# Fitting an antibody to an anti-sigma factor antagonist

How does an antibody hold a helical surface where small, mostly nonpolar residues lie beside long, charged arginines? Small residues offer little to grasp, while burying a charge is costly unless it finds a partner. That is the problem posed by this site on the anti-sigma factor antagonist of Carbonactinospora thermoautotrophica.

Target sequence: MATVRSRGRGLAVVSVHGELDLSTAPQLRLLLCETIALARRDGPPTVVVDLADVPFADISGLDAVAGVVPAVRACGGRLRVARATPQIRRLLDLVPMPALLPLYDEVEQALEVV

Starting antibody Fv: VH: QVQLVQSGAEVKKPGSSVKVSCKASGYTNPFGVMHWVRQAPGQGLEWMGWIIEELGITQYNEKFKGRVTITADKSTSTAYMELSSLRSEDTAVYYCARIDYIYIYWGQGTTVTVSS VL: DIQMTQSPSSLSASVGDRVTITCKASQNIEGYLAWYQQKPGKAPKSLISSANILQSGVPSRFSGSGSGTDFTLTISSLQPEDFATYFCQQYDTGPLTFGQGTKVEIK

Backbone model:
Amino acid sequence: MATVRSRGRGLAVVSVHGELDLSTAPQLRLLLCETIALARRDGPPTVVVDLADVPFADISGLDAVAGVVPAVRACGGRLRVARATPQIRRLLDLVPMPALLPLYDEVEQALEVV
Amino acid sequence: QVQLVQSGAEVKKPGSSVKVSCKASGYTNPFGVMHWVRQAPGQGLEWMGWIIEELGITQYNEKFKGRVTITADKSTSTAYMELSSLRSEDTAVYYCARIDYIYIYWGQGTTVTVSS
Amino acid sequence: DIQMTQSPSSLSASVGDRVTITCKASQNIEGYLAWYQQKPGKAPKSLISSANILQSGVPSRFSGSGSGTDFTLTISSLQPEDFATYFCQQYDTGPLTFGQGTKVEIK
């Protein structure tokens, strides 16, 4: 499912496991919202969603991740995606979501971007 | 098809309060940020505040100095904006607007008239 | 507060003309800019979000461009139904702020 690691100063990493689709999206969305709420206590939230262990996603699953972007931005923060699999990268090329979901090859790159 | 439907027009006396509702339907992601914006006759648009419904977190425009309260009822998909201590200059059309991913949706507006 | 300055305040154009409206933000807002159309007595209609993303049901003659502080709305071939006032809005940083509007009149 997913694990959350706080890095302090508003930074958090959410590592997702398994498929990301309509059936798993509601639980992930709730976890991301809770992560944003907790991270914002230490500064503007930067949340990195690590997708290395997500072999398959559909549009509904990606919509769950993109759907929290307005809330993160309202809090003055950023949502970033790291280690997207080839399947997920191809899917993001087909939809207008990439402007909302900056992609990084490594989690540490996503955490360090100014 | 996303729709935001607001409550009907209201006429209020100075010093009273008004509470406008905005019911959202037809969205595929039930999570978003609901904004409230008003427009006085012949004037531009003025942002009043927002709520992140899932978190219950709000931010208000300081111009209103605590007269505005924004709430949400997740069970009915309805957001509320309450403006207290009404003055004649609060006469305006009040809009809700929802930001969902890349899409921005507007309610139809609620006319609030403040007069003696 | 981020100030949004539109140019021009009004313009007159003929059907078929290319119309360009600019919006300048007082600080970097990245791409968090929207364009709205409003006709008298009506709610605003969303045209563009994220500086360049066309909203559902909006004709392709509308386009947006820019990033950072300088943004442009373009109507490639003005139609009679495009008579309206156009507003830009930043949604990068609260308080959210709107441009003063540009009234487009069709000759």

All structures and binding outcomes here come from computed predictions, and none is measured. HC and LC mark the antibody's heavy and light chains, each numbered sequentially. Every mutant is made from the current lead and compared with it.

At the start, the HC loops cover the target helix carrying G67, P70, A71 and A74 and reach across to target R29, C33 and R40. The LC meets target R73 and R78.

## The central helix and its edges

Problem: Does HC W50F+I57Y reduce binding to the target?

Solution: No, predicted binding holds, and the starting design remains the lead. In CDR-H2, phenylalanine covers target A74 as tryptophan does, suggesting that a smaller ring can serve there. HC Y57 keeps isoleucine's contact with target R40 and adds C75. Elsewhere, the LC rearranges around target R73 and takes over the L100 contact from HC I102, with no net benefit.

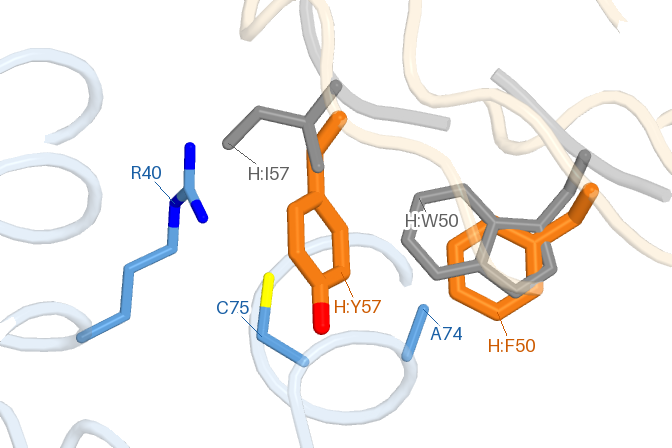
HC W50F+I57Y with target R40, A74 and C75; close-ups show old side chains in gray, new ones in orange and target residues in blue. Here and below, any dashes link polar atoms that lie close in one sampled model; the description keeps to bonds found in a majority of the models.

Problem: Is HC Y101V + LC Y32F affinity-enhancing, affinity-reducing or affinity-neutral?

Solution: It is predicted to enhance affinity and becomes the lead. HC Y101 in CDR-H3 lies against target D63, A66 and G67 and hydrogen-bonds to the D63 backbone; valine keeps only A66. LC F32 in CDR-L1 retains target R73 and gains L100, while LC E30 forms a salt bridge with R73. Smaller, less polar side chains may seat more easily, but neither replacement is tested alone.

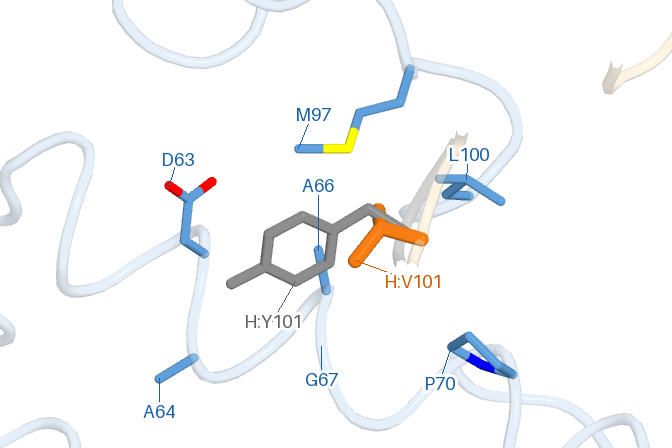
HC Y101V with target D63, A66, G67 and neighboring residues.

Problem: Does HC I99V + LC F32Y make the association less stable?

Solution: No, predicted stability is about the same, so the lead stays. Valine in CDR-H3 rests on target P70 just as isoleucine does. The restored LC tyrosine keeps target R73 but cedes L100 to HC I102. A hydrogen bond from the LC D92 backbone to target R73 returns as the LC E30 salt bridge to it disappears, and these exchanges may cancel.

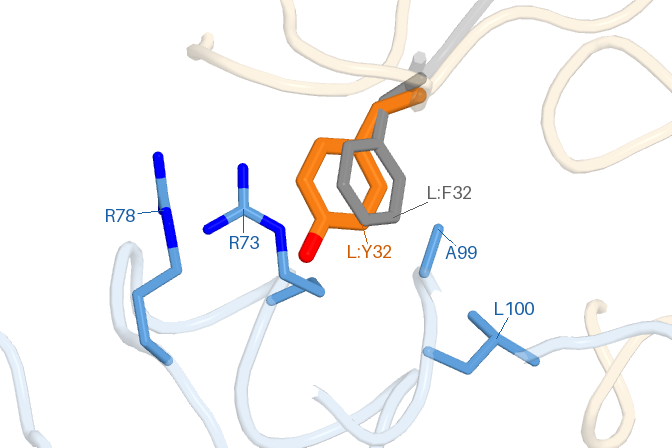
LC F32Y with target R73, R78, A99 and L100.

## Around target P70 and the arginines

Problem: Can I order HC I99T + LC S50D without worrying about losing binding?

Solution: As far as prediction goes, yes: binding should improve, and both replacements enter the lead. Threonine, branched like isoleucine, preserves the contact with target P70. In CDR-L2, LC S50 has no steady partner, whereas aspartate forms a salt bridge with target R73, taking over from LC E30. The new charge pair is a plausible cause, though this mutant cannot separate the replacements.

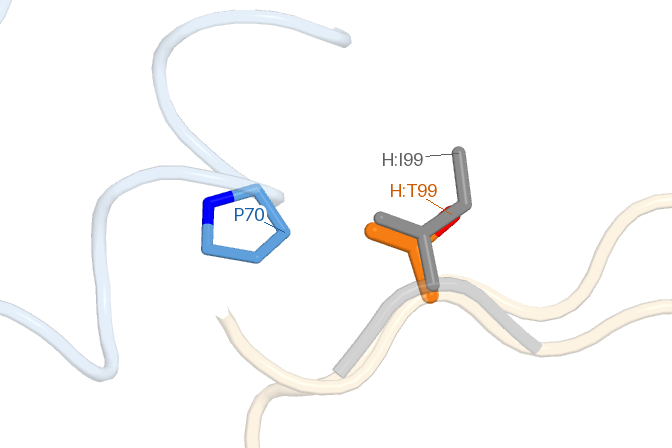
HC I99T with target P70.

Problem: Would the HC E53I + LC D92N mutant lose its grip on the target?

Solution: No, its modelled grip stays about the same, and the lead is unchanged. HC position 53 in CDR-H2 makes no lasting contact with either side chain. In CDR-L3, LC D92 now pairs with target R78, and asparagine converts that salt bridge to a hydrogen bond. A neutral polar partner seems adequate here.

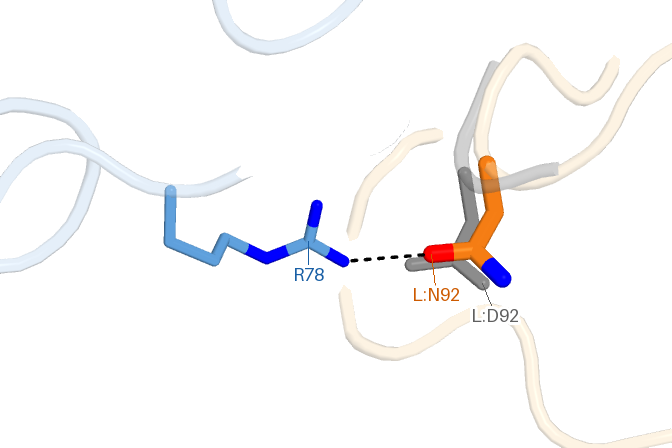
LC D92N with target R78.

Problem: In what direction, if any, would HC N29Q+T99R move binding?

Solution: Steeply downward in the prediction, so neither is kept. HC N29 in CDR-H1 sits against target G67 and hydrogen-bonds to its backbone. Glutamine, one carbon longer, loses that hold and only grazes target R29. HC R99 still meets target P70 but brings bulk and positive charge toward an arginine-rich face. Either change could be responsible.

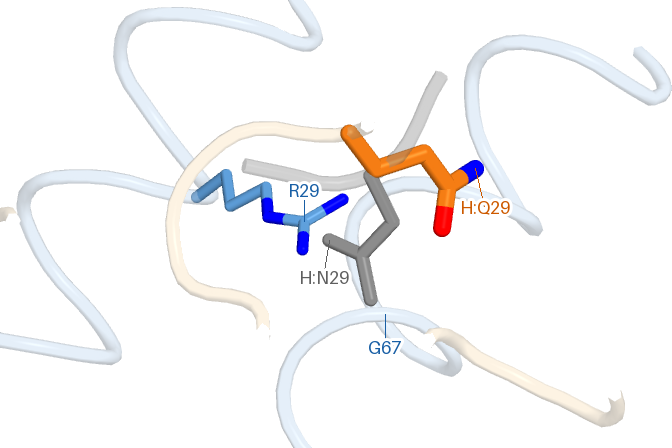
HC N29Q with target R29 and G67.

Problem: Does LC D50S reduce binding to the target?

Solution: Yes, it reduces predicted binding, and aspartate stays. Serine gives up the salt bridge with target R73 and merely brushes L100. Because this reversal leaves HC T99 in place, it isolates the value of LC D50, most likely as a counter-charge for the arginine.

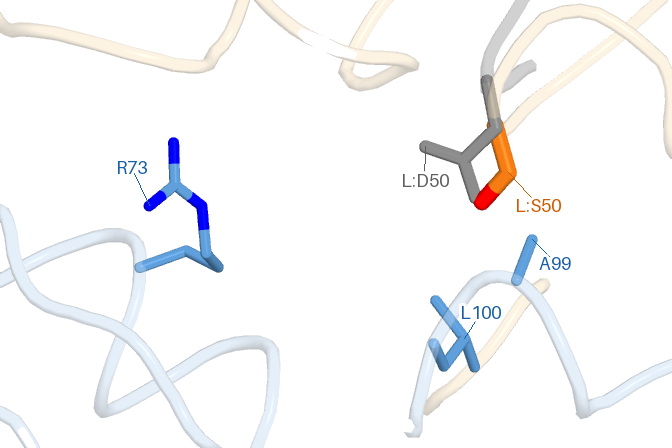
LC D50S with target R73, A99 and L100.

## The flanks of the site

Problem: How would you categorise the effect of HC I102L + LC G31L on affinity?

Solution: As affinity-enhancing in the model, making this mutant the lead. At HC 102 in CDR-H3, leucine shifts the contact from target L100 to M97. In CDR-L1, LC L31 lightly touches target A99, where glycine has no steady contact. LC I53 also reaches target M97, while HC T99 leaves P70. Better burial of the nonpolar methionine may explain the pair's gain.

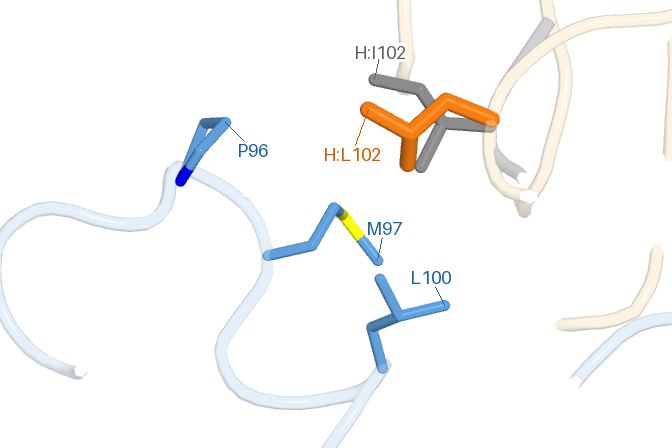
HC I102L with target P96, M97 and L100.

Problem: Does HC I57F+D100G make the association less stable?

Solution: Yes, the computed association weakens, and the lead stands. Phenylalanine keeps the contacts of HC I57 with target A37 and R40 and adds C75. HC 100 in CDR-H3 only skims target P70, before and after. However, HC V101 loses target L100 and LC I53 loses M97. Glycine may loosen the loop, although the ring could also contribute.

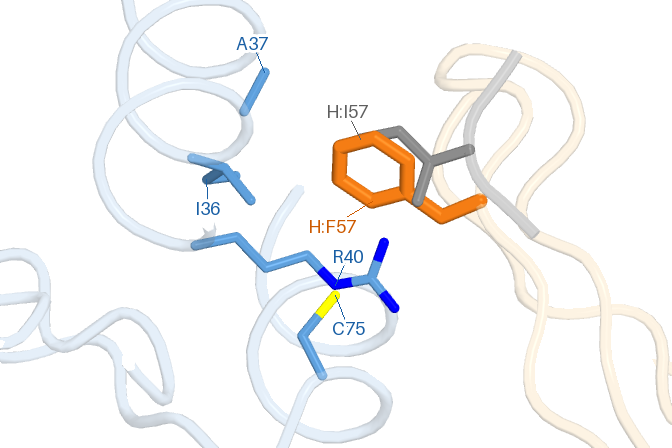
HC I57F with target I36, A37, R40 and C75.

Problem: Can I order HC T28M+P30E without worrying about losing binding?

Solution: No, binding is predicted to drop, so both are left behind. HC 28 in CDR-H1 has no steady contact as threonine or methionine. HC P30 leans on target R29, and glutamate turns this into a salt bridge, but LC I53 loses target M97. The charge pair may not repay the loss of proline's rigidity.

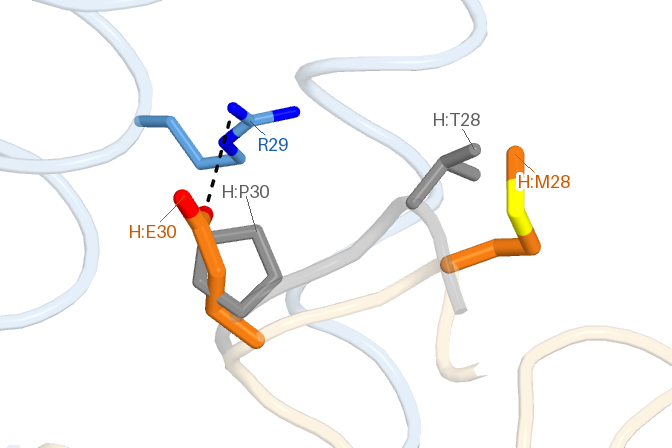
HC T28M+P30E with target R29.

Problem: If the LC I53Y mutant were made, would it lose grip on the target?

Solution: No, its predicted grip tightens, and it becomes the lead. Isoleucine at this CDR-L2 position touches target M97, while tyrosine spans both P96 and M97. Aromatic rings pair well with proline rings and methionine side chains, so broader coverage of this loop is the likely reason.

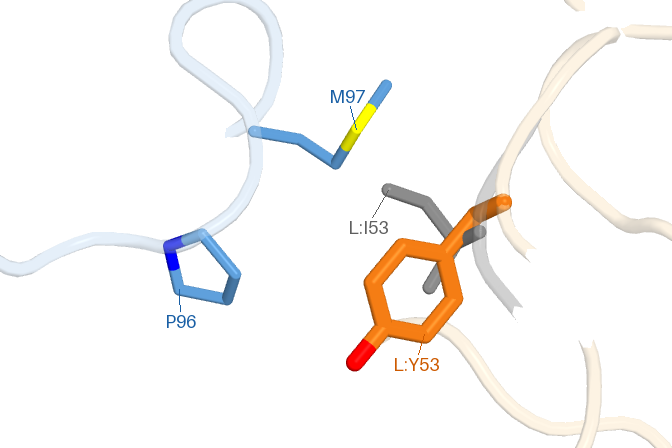
LC I53Y with target P96 and M97.

## Where the loops meet the helices

Problem: Which way, if at all, would HC D100Y move binding?

Solution: Far downward, by prediction, and the lead keeps aspartate. Tyrosine extends the faint contact with target P70 to D63 and G67, but settles on none of them. HC N29 loses its hold on target G67, hydrogen bond included, and HC V101 leaves P70. Since the glycine mutant also fares worse, aspartate may support the loop's shape, with the ring adding a crowding penalty.

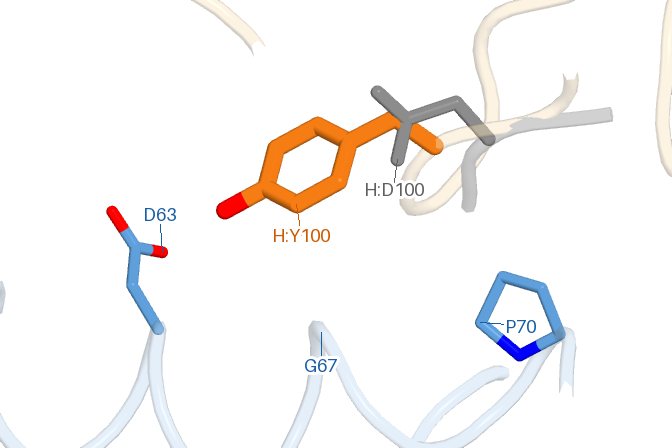
HC D100Y with target D63, G67 and P70.

Problem: Does HC F31G + LC F32L reduce binding to the target?

Solution: No, predicted binding increases, and both are carried forward. HC F31 in CDR-H1 lies against target R29 and C33. Glycine surrenders these contacts but forms a backbone-to-backbone hydrogen bond with target A71, and HC L55 gains A37. LC L32 keeps target R73 and releases R78. Removing the HC ring plausibly lets the loop approach the helix, though the credit belongs to the pair.

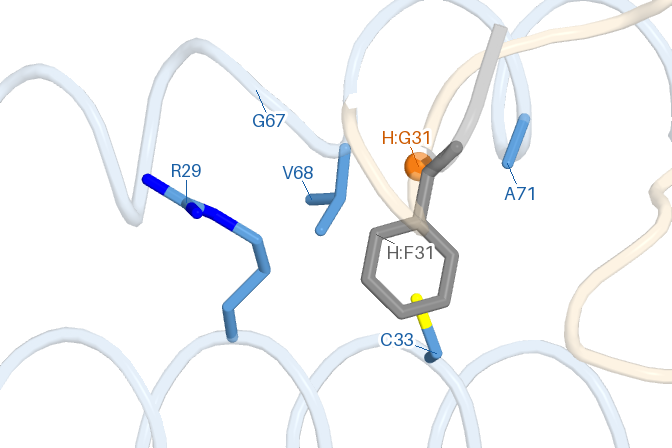
HC F31G with target R29, C33, G67, V68 and A71.

Problem: Is HC G32V + LC D50M affinity-enhancing, affinity-reducing or affinity-neutral?

Solution: It is predicted to be strongly affinity-reducing and is discarded. HC G32 in CDR-H1 lies just within reach of target G67 and P70. Valine makes no steady contact, and the hydrogen bonds from HC N29 to target G67 and HC G31 to target A71 vanish. LC M50 trades the target R73 salt bridge for contact with L100. LC E30 and D92 pair with that arginine instead, without rescuing the mutant.

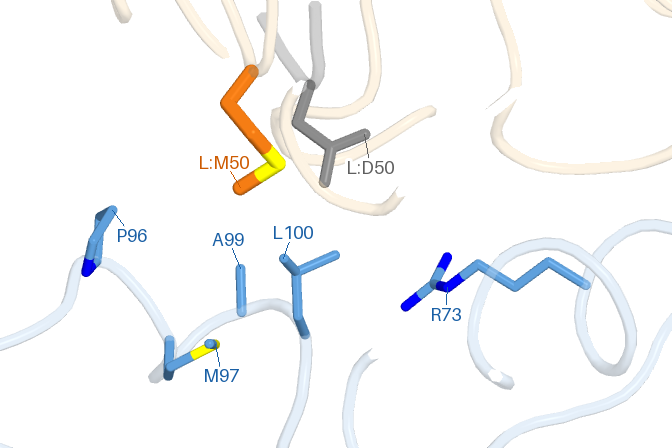
LC D50M with target R73, M97, L100 and neighboring residues.

Problem: Does HC V33Y+L102M make the association less stable?

Solution: Yes, much less stable in the model, so the lead stays. In CDR-H1, tyrosine meets target P70 and A74 just as valine does. HC M102 keeps target L100 but loses M97, which also slips from LC Y53, and HC V101 loses target L100. The larger ring may prop the surfaces apart, but the contacts alone do not explain so large a drop.

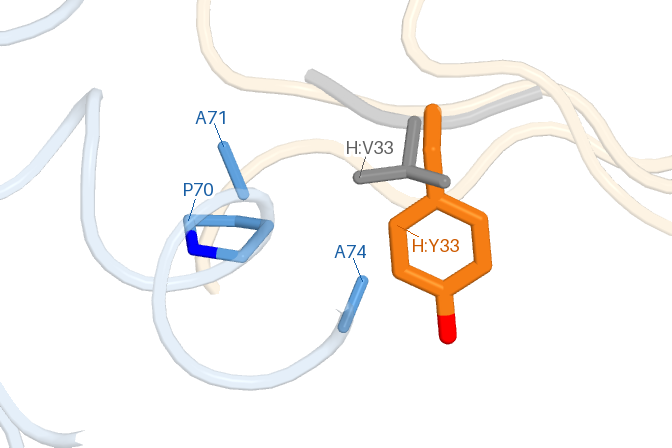
HC V33Y with target P70, A71 and A74.

Problem: Can I order HC G32R+L102V without worrying about losing binding?

Solution: No, a large drop is predicted, and neither is adopted. HC R32 finds no steady partner, and the same hydrogen bonds to target G67 and A71 disappear. HC V102 keeps target L100 but exchanges M97 for P98. Valine and arginine at HC 32 accompany the same losses, suggesting that the loop needs glycine's size or flexibility, though neither is tested alone.

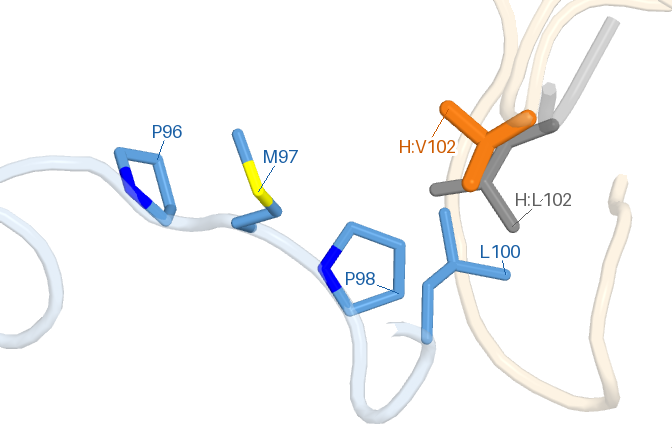
HC L102V with target P96, M97, P98 and L100.

Problem: Would the HC I57L + LC D50S mutant lose its grip on the target?

Solution: Yes, its computed grip loosens, and the lead is retained. HC I57 rests against target A37 and R40, whereas leucine only brushes R40 and C75. LC S50 touches target M97 but again forfeits the R73 salt bridge, and both HC V101 and L102 leave target L100. Serine is unfavorable by itself in an earlier lead, so leucine's share is uncertain.

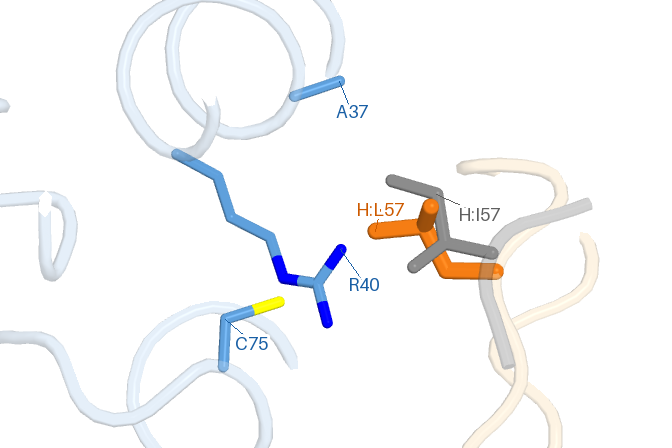
HC I57L with target A37, R40 and C75.

## The whole interface

The best design is the lead established by HC F31G + LC F32L. Relative to the start, it carries HC F31G+I99T+Y101V+I102L and LC G31L+Y32L+S50D+I53Y. Its predicted binding is far better, and its interface is modelled with confidence.

Final sequence: VH: QVQLVQSGAEVKKPGSSVKVSCKASGYTNPGGVMHWVRQAPGQGLEWMGWIIEELGITQYNEKFKGRVTITADKSTSTAYMELSSLRSEDTAVYYCARTDVLYIYWGQGTTVTVSS VL: DIQMTQSPSSLSASVGDRVTITCKASQNIELLLAWYQQKPGKAPKSLISDANYLQSGVPSRFSGSGSGTDFTLTISSLQPEDFATYFCQQYDTGPLTFGQGTKVEIK

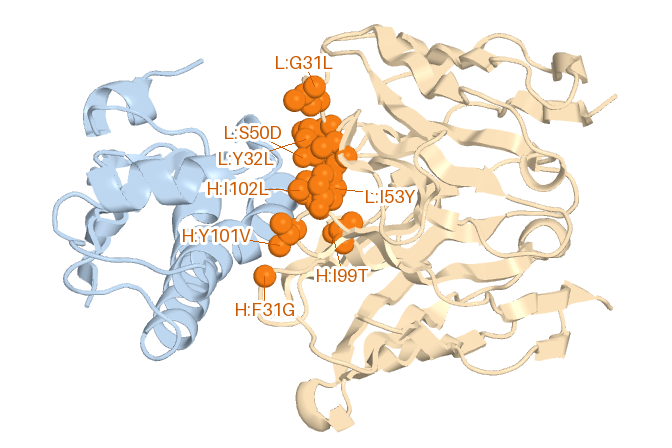
The final complex, with the target in pale blue, the binder in pale orange and side chains that differ from the start as orange spheres.

Along the target's central helix, the predictions favor a close fit: HC N29 hydrogen-bonded to the target G67 backbone, glycines at HC 31 and 32 for the approach to A71, and compact side chains at HC 33, 99 and 101. An aromatic at HC 50 covers target A74, while HC L55 and I57 provide aliphatic contact along target C33, A37 and R40.

On the other flank, they favor an acid at LC 50 for target R73, an aromatic at LC 53 over target P96 and M97, and leucine at HC 102 against target M97 and L100. These two LC choices have the clearest support, because each is tested alone. Near target R78, LC 92 appears to accept either an acid or an amide.

The predictions argue against removing the LC 50 charge or putting tyrosine at HC 100. Less certainly, because the replacements come in pairs, they discourage enlarging HC 29, 32 or 33, placing arginine at HC 99, and giving up HC P30. An added contact or salt bridge is a poor bargain here when the hold on target G67, A71 or M97 is lost with it.